Biochemist: A cysteine on a loop marks this site on SufU, a bacterial zinc-dependent sulfurtransferase.
The target is MSADIYHRRILEEARTATGAGRLDAPDVVVEQDNPLCGDRIRLELALADGRVRELAQTTRGCLLARAAASLLARAAPGRPLSELAELQGRIAAWLAGEGPMPRDVPDLDIFEPARAVKSRHECVLLPFAAVREAARRAGGAGERR
The starting minibinder is PPPPFRFDFREMLYLARNGEFDQAEALAEVLAEFMIEDGYSPEEIERQRRAVREFRRRRRRRR

Structural biologist: That is target C37. Every structure here is modelled, so each effect on binding is a prediction, not a measurement.

Biochemist: What is your best estimate for binder mutations F7M+D8N+L31M+E37F? In helix 1, F7 lies against target C37 and R120, and D8 pairs with R120. In helix 2, L31 touches target L63 and E37 pairs with R66.

Structural biologist: Much weaker binding, by this estimate, with no reliable pose. Removing two salt-bridging acids may be responsible.

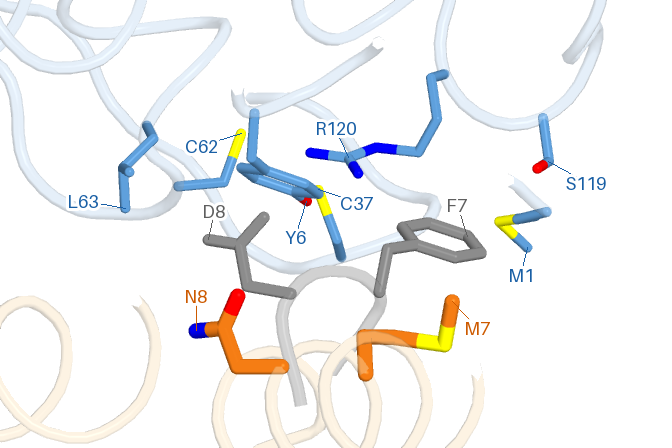
F7M+D8N overlaid on the parent pose near target C37 and R120, with old side chains gray, new ones orange and target residues blue. Each close-up shows one of several predicted models, with close polar atoms joined by dashes; the description keeps to bonds found in a majority of the models.

Biochemist: Does E11P+L27V compromise recognition? Both original residues touch target Y6, and E11 hydrogen-bonds to target A3's backbone.

Structural biologist: Yes, severely, the prediction says, and the placement becomes uncertain. Proline lacks a backbone NH and could disrupt helix 1.

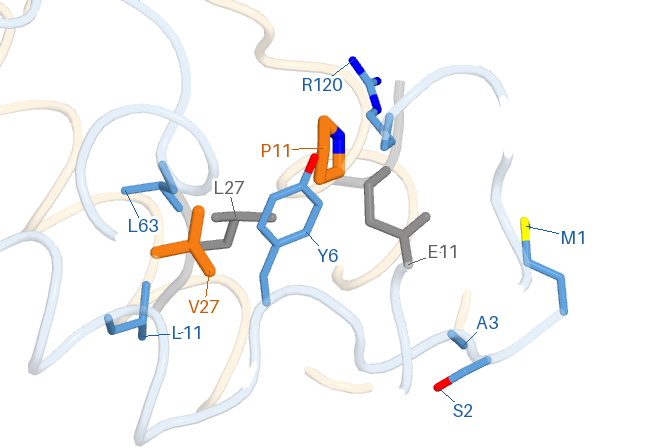
E11P+L27V near target A3 and Y6.

Biochemist: Does F7Q+L15Y+D22E+Q23I weaken or strengthen binding? Besides F7's contacts, L15 rests on target A3, Q23 grazes it, and D22 has no steady partner.

Structural biologist: It strengthens predicted binding, and this variant becomes the parent. Q7 hydrogen-bonds to target S119, E22 pairs with target R8, and Y15 and I23 make only glancing contact. The new polar pairings may help, though no mutation is isolated.

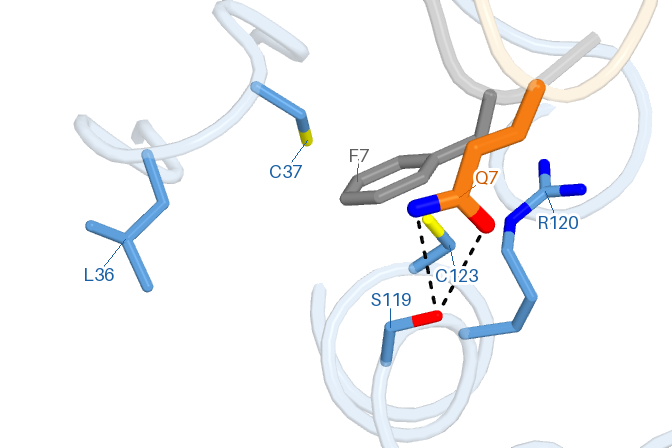
F7Q beside target S119 and R120.

Biochemist: How do you estimate L27E+E33A? L27 now sits against target L11, and E33 pairs with target R15.

Structural biologist: Far weaker, by this estimate, without a dependable pose. Putting charge against a leucine and deleting a salt bridge could both hurt.

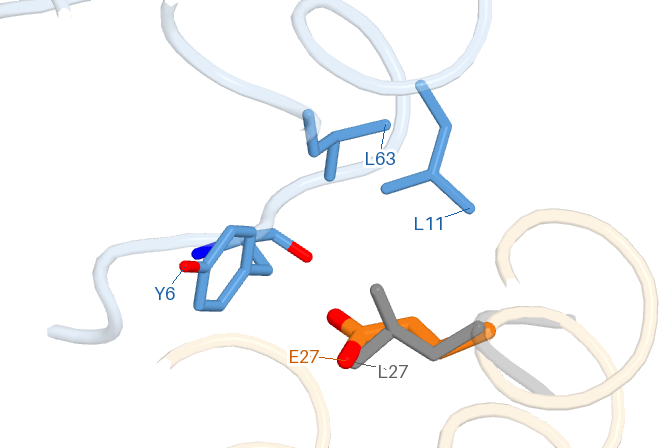
L27E overlaid on the parent pose near target Y6, L11 and L63.

Biochemist: Is recognition compromised by P4T+F34L? P4 touches target G38 and G61, while F34 spans target A14, R15, L63 and R66.

Structural biologist: Yes, badly, in the model. T4 keeps only G38, and L34 only L63 and R66. Leucine probably covers too little of the ring's patch, although threonine may contribute.

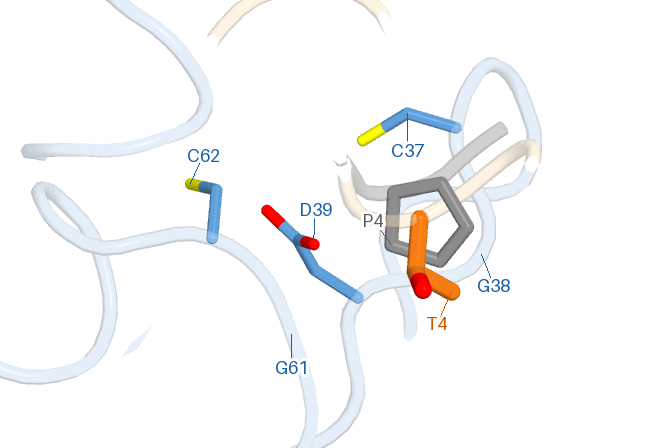
P4T near target G38 and G61.

Biochemist: Weaker or stronger with D8I+E33Q? D8 binds target R120 and the L63 backbone, and E33 binds target R15.

Structural biologist: Much weaker, as computed, and no convincing complex emerges. Both arginines lose their charged partners, a likely cause.

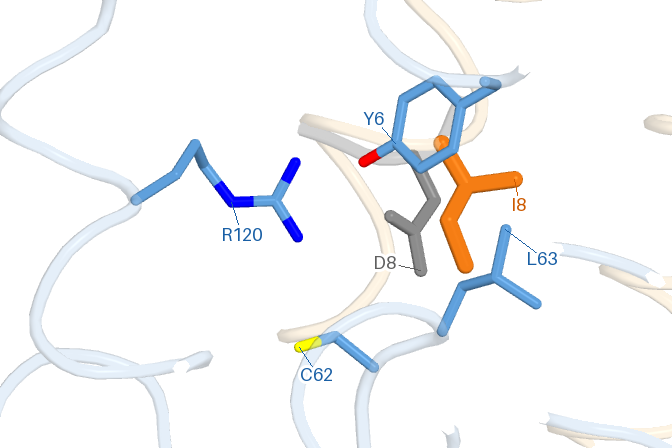
D8I overlaid on the parent pose near target L63 and R120.

Biochemist: Your estimate for Q7L+A26E+A32L+F34N? Q7 bonds to target S119, A26 brushes target R8 and L11, A32 has no steady contact, and F34 covers its patch.

Structural biologist: Weaker, by this estimate. The binder shifts: E26 pairs with target R15, N34 hydrogen-bonds to target G61 and R66, and L7 loses the S119 bond. The new bonds apparently cannot repay the lost contacts.

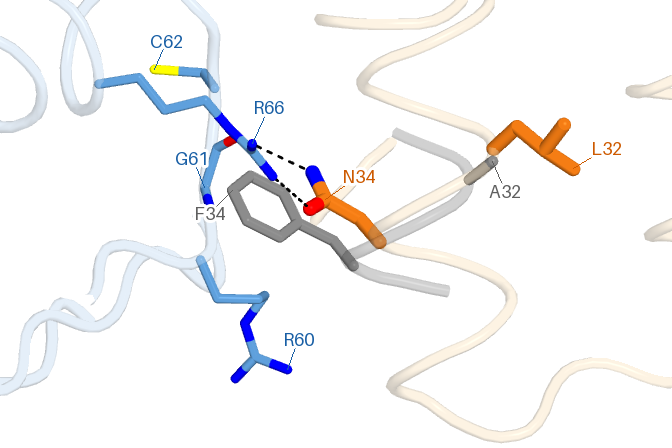
F34N+A32L near target G61 and R66, with the parent overlaid on the new pose.

Biochemist: Does E33D+D38S compromise recognition? E33 pairs with target R15, while D38 binds target R66 and the G61 backbone.

Structural biologist: Yes, the predicted loss is large, and the pose is unresolved. Aspartate keeps its charge but may fall short of R15, and serine cannot form a salt bridge.

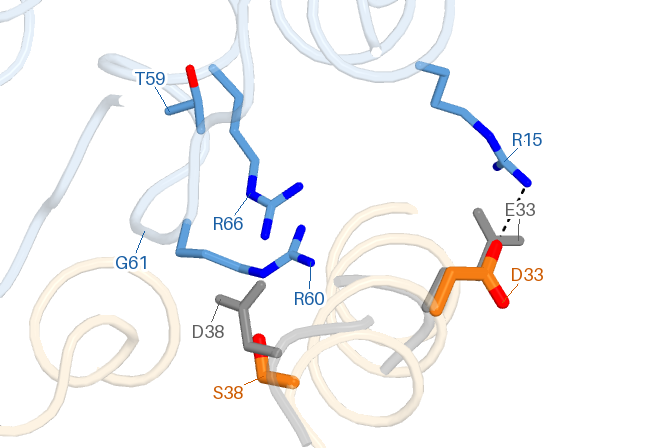
D38S+E33D near target R15, G61 and R66.

Biochemist: Does P2G+P4A weaken or strengthen binding? P2, in the opening loop, has no steady partner, and P4 touches target G38 and G61.

Structural biologist: It strengthens binding in the prediction, giving a new parent. G2 skims target C37 and G38. A4 nestles against target C37 and C62 and makes a backbone-to-backbone hydrogen bond with C37, though Q7 loses its contacts. Replacing proline frees an NH and permits a closer approach, which plausibly helps.

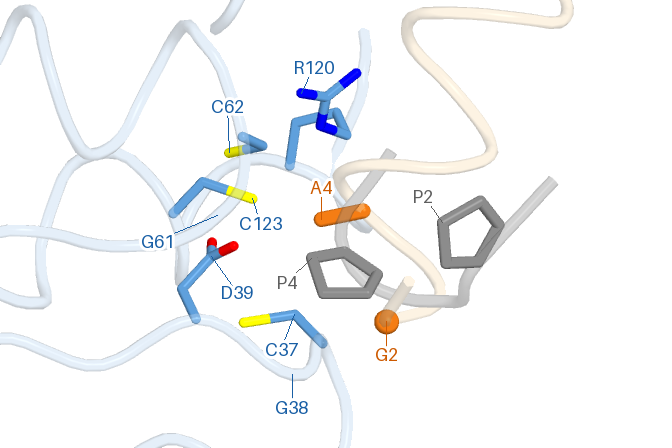
P4A+P2G near target C37, G38 and C62.

Biochemist: What would you expect from D8E+E11N+A26L+E37Q? D8 binds target Y6, L63 and R120, E11 contacts target S2 and Y6, A26 grazes target L11, and E37 pairs with target R66.

Structural biologist: Far weaker binding, by this estimate. E8 keeps R120 but loses Y6, N11 loses both partners, and Q37 forfeits the salt bridge. L26 settles against target R8 and L11, seemingly too little compensation.

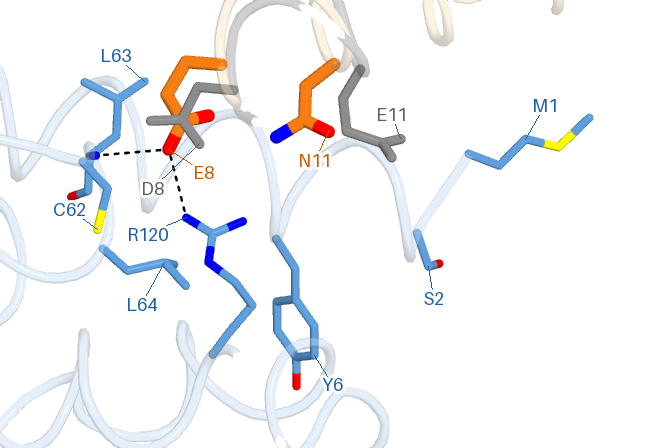
D8E+E11N near target S2, Y6 and R120.

Biochemist: Does recognition suffer with F5L+E11Y+E33A+F34Y? F5 lies on target G61 and C62, E11 on S2 and Y6, E33 on R15, and F34 on A14, L63 and R66.

Structural biologist: Yes, it is predicted to decline. L5 keeps both contacts and Y11 meets target M1, I5 and Y6, but A33 releases R15 and Y34 loses A14. Those helix 2 losses may explain it.

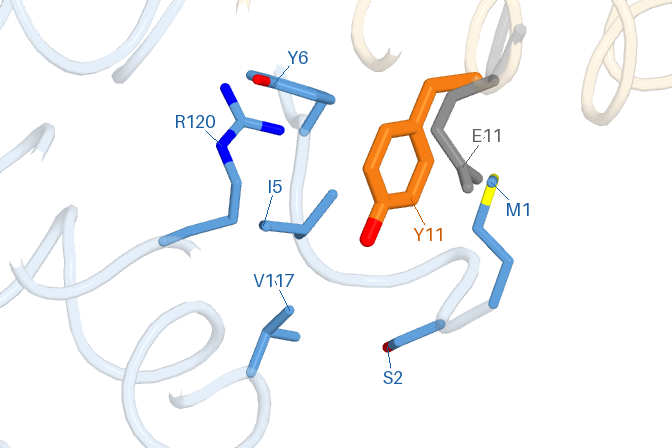
E11Y near target M1, I5 and Y6.

Biochemist: Weaker or stronger with A4Q+D8M+E11M+D38N? A4 adjoins target C37, and the three acids engage target R120, S2 and R66, respectively.

Structural biologist: Much weaker in the model, with no trustworthy placement. Two salt bridges become impossible, and glutamine may crowd the cysteines.

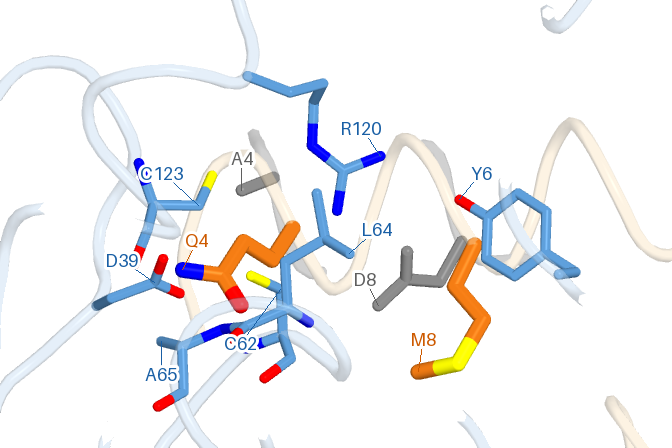
A4Q+D8M overlaid on the parent pose near target C62 and R120.

Biochemist: Your estimate for A4F+Y14V+Y15F+F34Y? A4 sits by the target cysteines, Y14 grazes target M1, Y15 touches target Y6, and F34 covers target L63.

Structural biologist: Far weaker, by this estimate. F15 keeps Y6, but the binder moves: F4 reaches target S119 and R120 without the C37 backbone bond, and Y34 hydrogen-bonds to target D39. Bulk at position 4 may force that rearrangement.

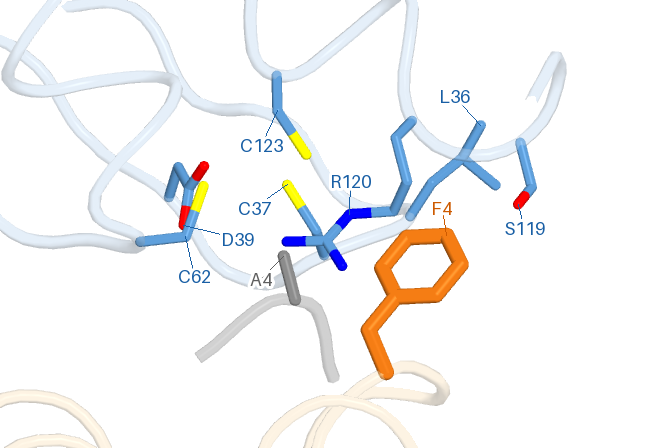
A4F near target C37, S119 and R120.

Biochemist: Does F9L+L13R compromise recognition? Neither helix 1 residue steadily touches the target.

Structural biologist: No, predicted recognition improves, and this becomes the parent. L9 and R13 make no steady contact either, so the interface offers no explanation. An effect on the binder's own fold is conceivable.

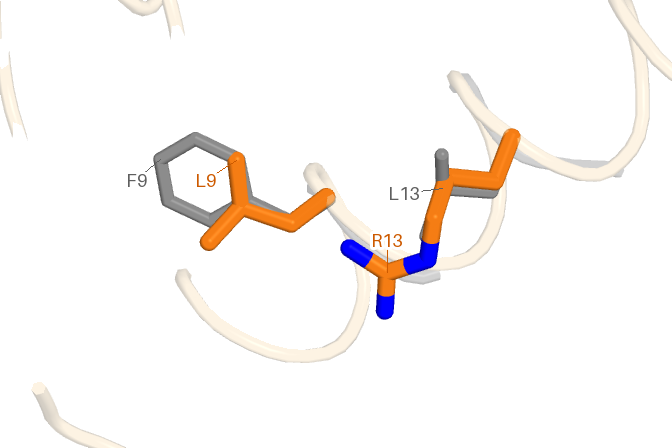
F9L+L13R, with no target residue close enough to draw.

Biochemist: Does E33V+F34D weaken or strengthen binding? E33 still pairs with target R15, and F34 covers target A14, L63 and R66.

Structural biologist: It greatly weakens computed binding, leaving the pose in doubt. A salt bridge goes, and a charge probably sits poorly against the nonpolar patch.

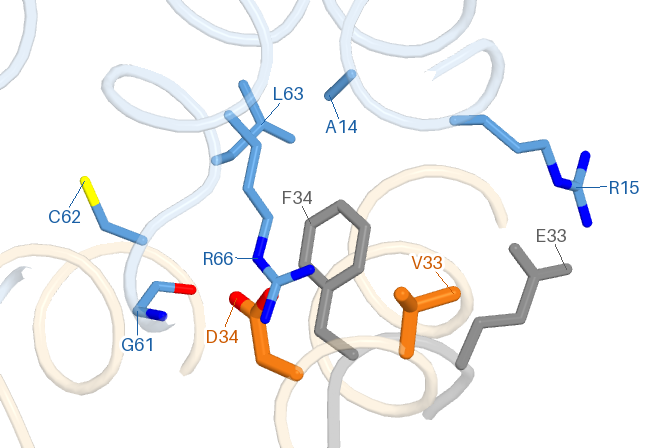
F34D+E33V overlaid on the parent pose near target R15, L63 and R66.

Biochemist: And your estimate for E33V+F34N, giving up the same contacts?

Structural biologist: Much weaker too, by this estimate. The binder shifts, V33 merely brushes target R66, and N34 bonds to target G61's backbone. A neutral amide also fails here, suggesting the trouble goes beyond aspartate's charge.

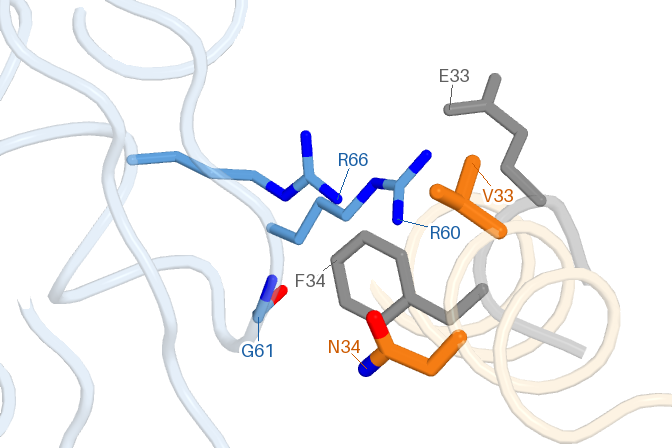
F34N+E33V near target G61 and R66, with the parent overlaid on the new pose.

Biochemist: Does P3R+I23E compromise recognition? P3 touches target C37, and I23 touches target Y6.

Structural biologist: No, predicted recognition is about the same, and the parent stays. R3 adds a backbone hydrogen bond with C37, while E23 loses Y6. The effects may cancel, or both may be small.

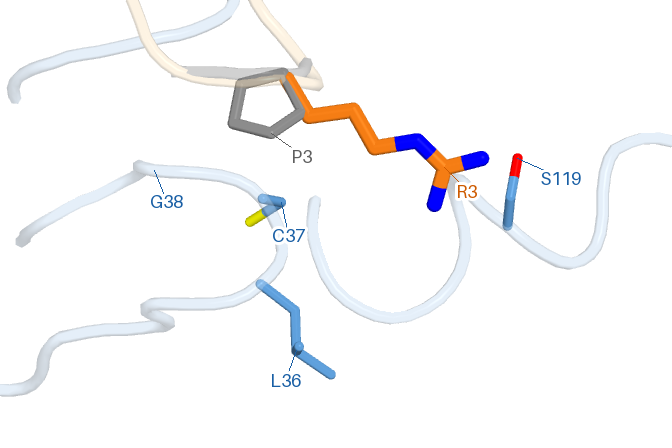
P3R beside target L36, C37 and G38.

Biochemist: Which design is best overall?

Structural biologist: The one carrying P2G+P4A+F7Q+F9L+L13R+L15Y+D22E+Q23I. Its modelled interface is confident, and it is predicted to bind far better than the start.
Its sequence is PGPAFRQDLREMRYYARNGEFEIAEALAEVLAEFMIEDGYSPEEIERQRRAVREFRRRRRRRR

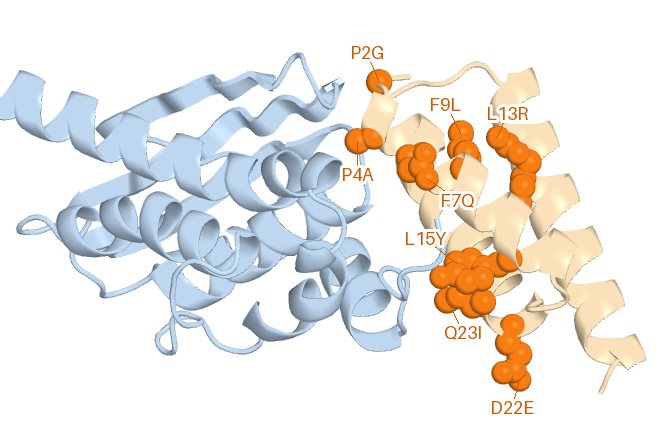
The final complex, with the target pale blue, the binder pale orange and side chains that differ from the start as orange spheres.

Biochemist: What does this target want from a binder?

Structural biologist: The predictions favor acids facing its arginines: binder D8 for target R120, E33 for R15, and E37 and D38 for R66. D8 and D38 also hydrogen-bond to the target backbone, so reach probably matters alongside charge.

They favor nonpolar packing too: binder F34 on target A14 and L63, F5 on G61 and C62, V30 on L11, and Y15, I23 and L27 around Y6, which binder E11 also touches. A small alanine at binder position 4 suits the backbone approach to target C37.

Avoid neutralizing those acids, replacing F34, adding bulk at position 4, or putting proline at 11 or charge at 27. Every variant combines mutations, so these individual preferences remain inferences.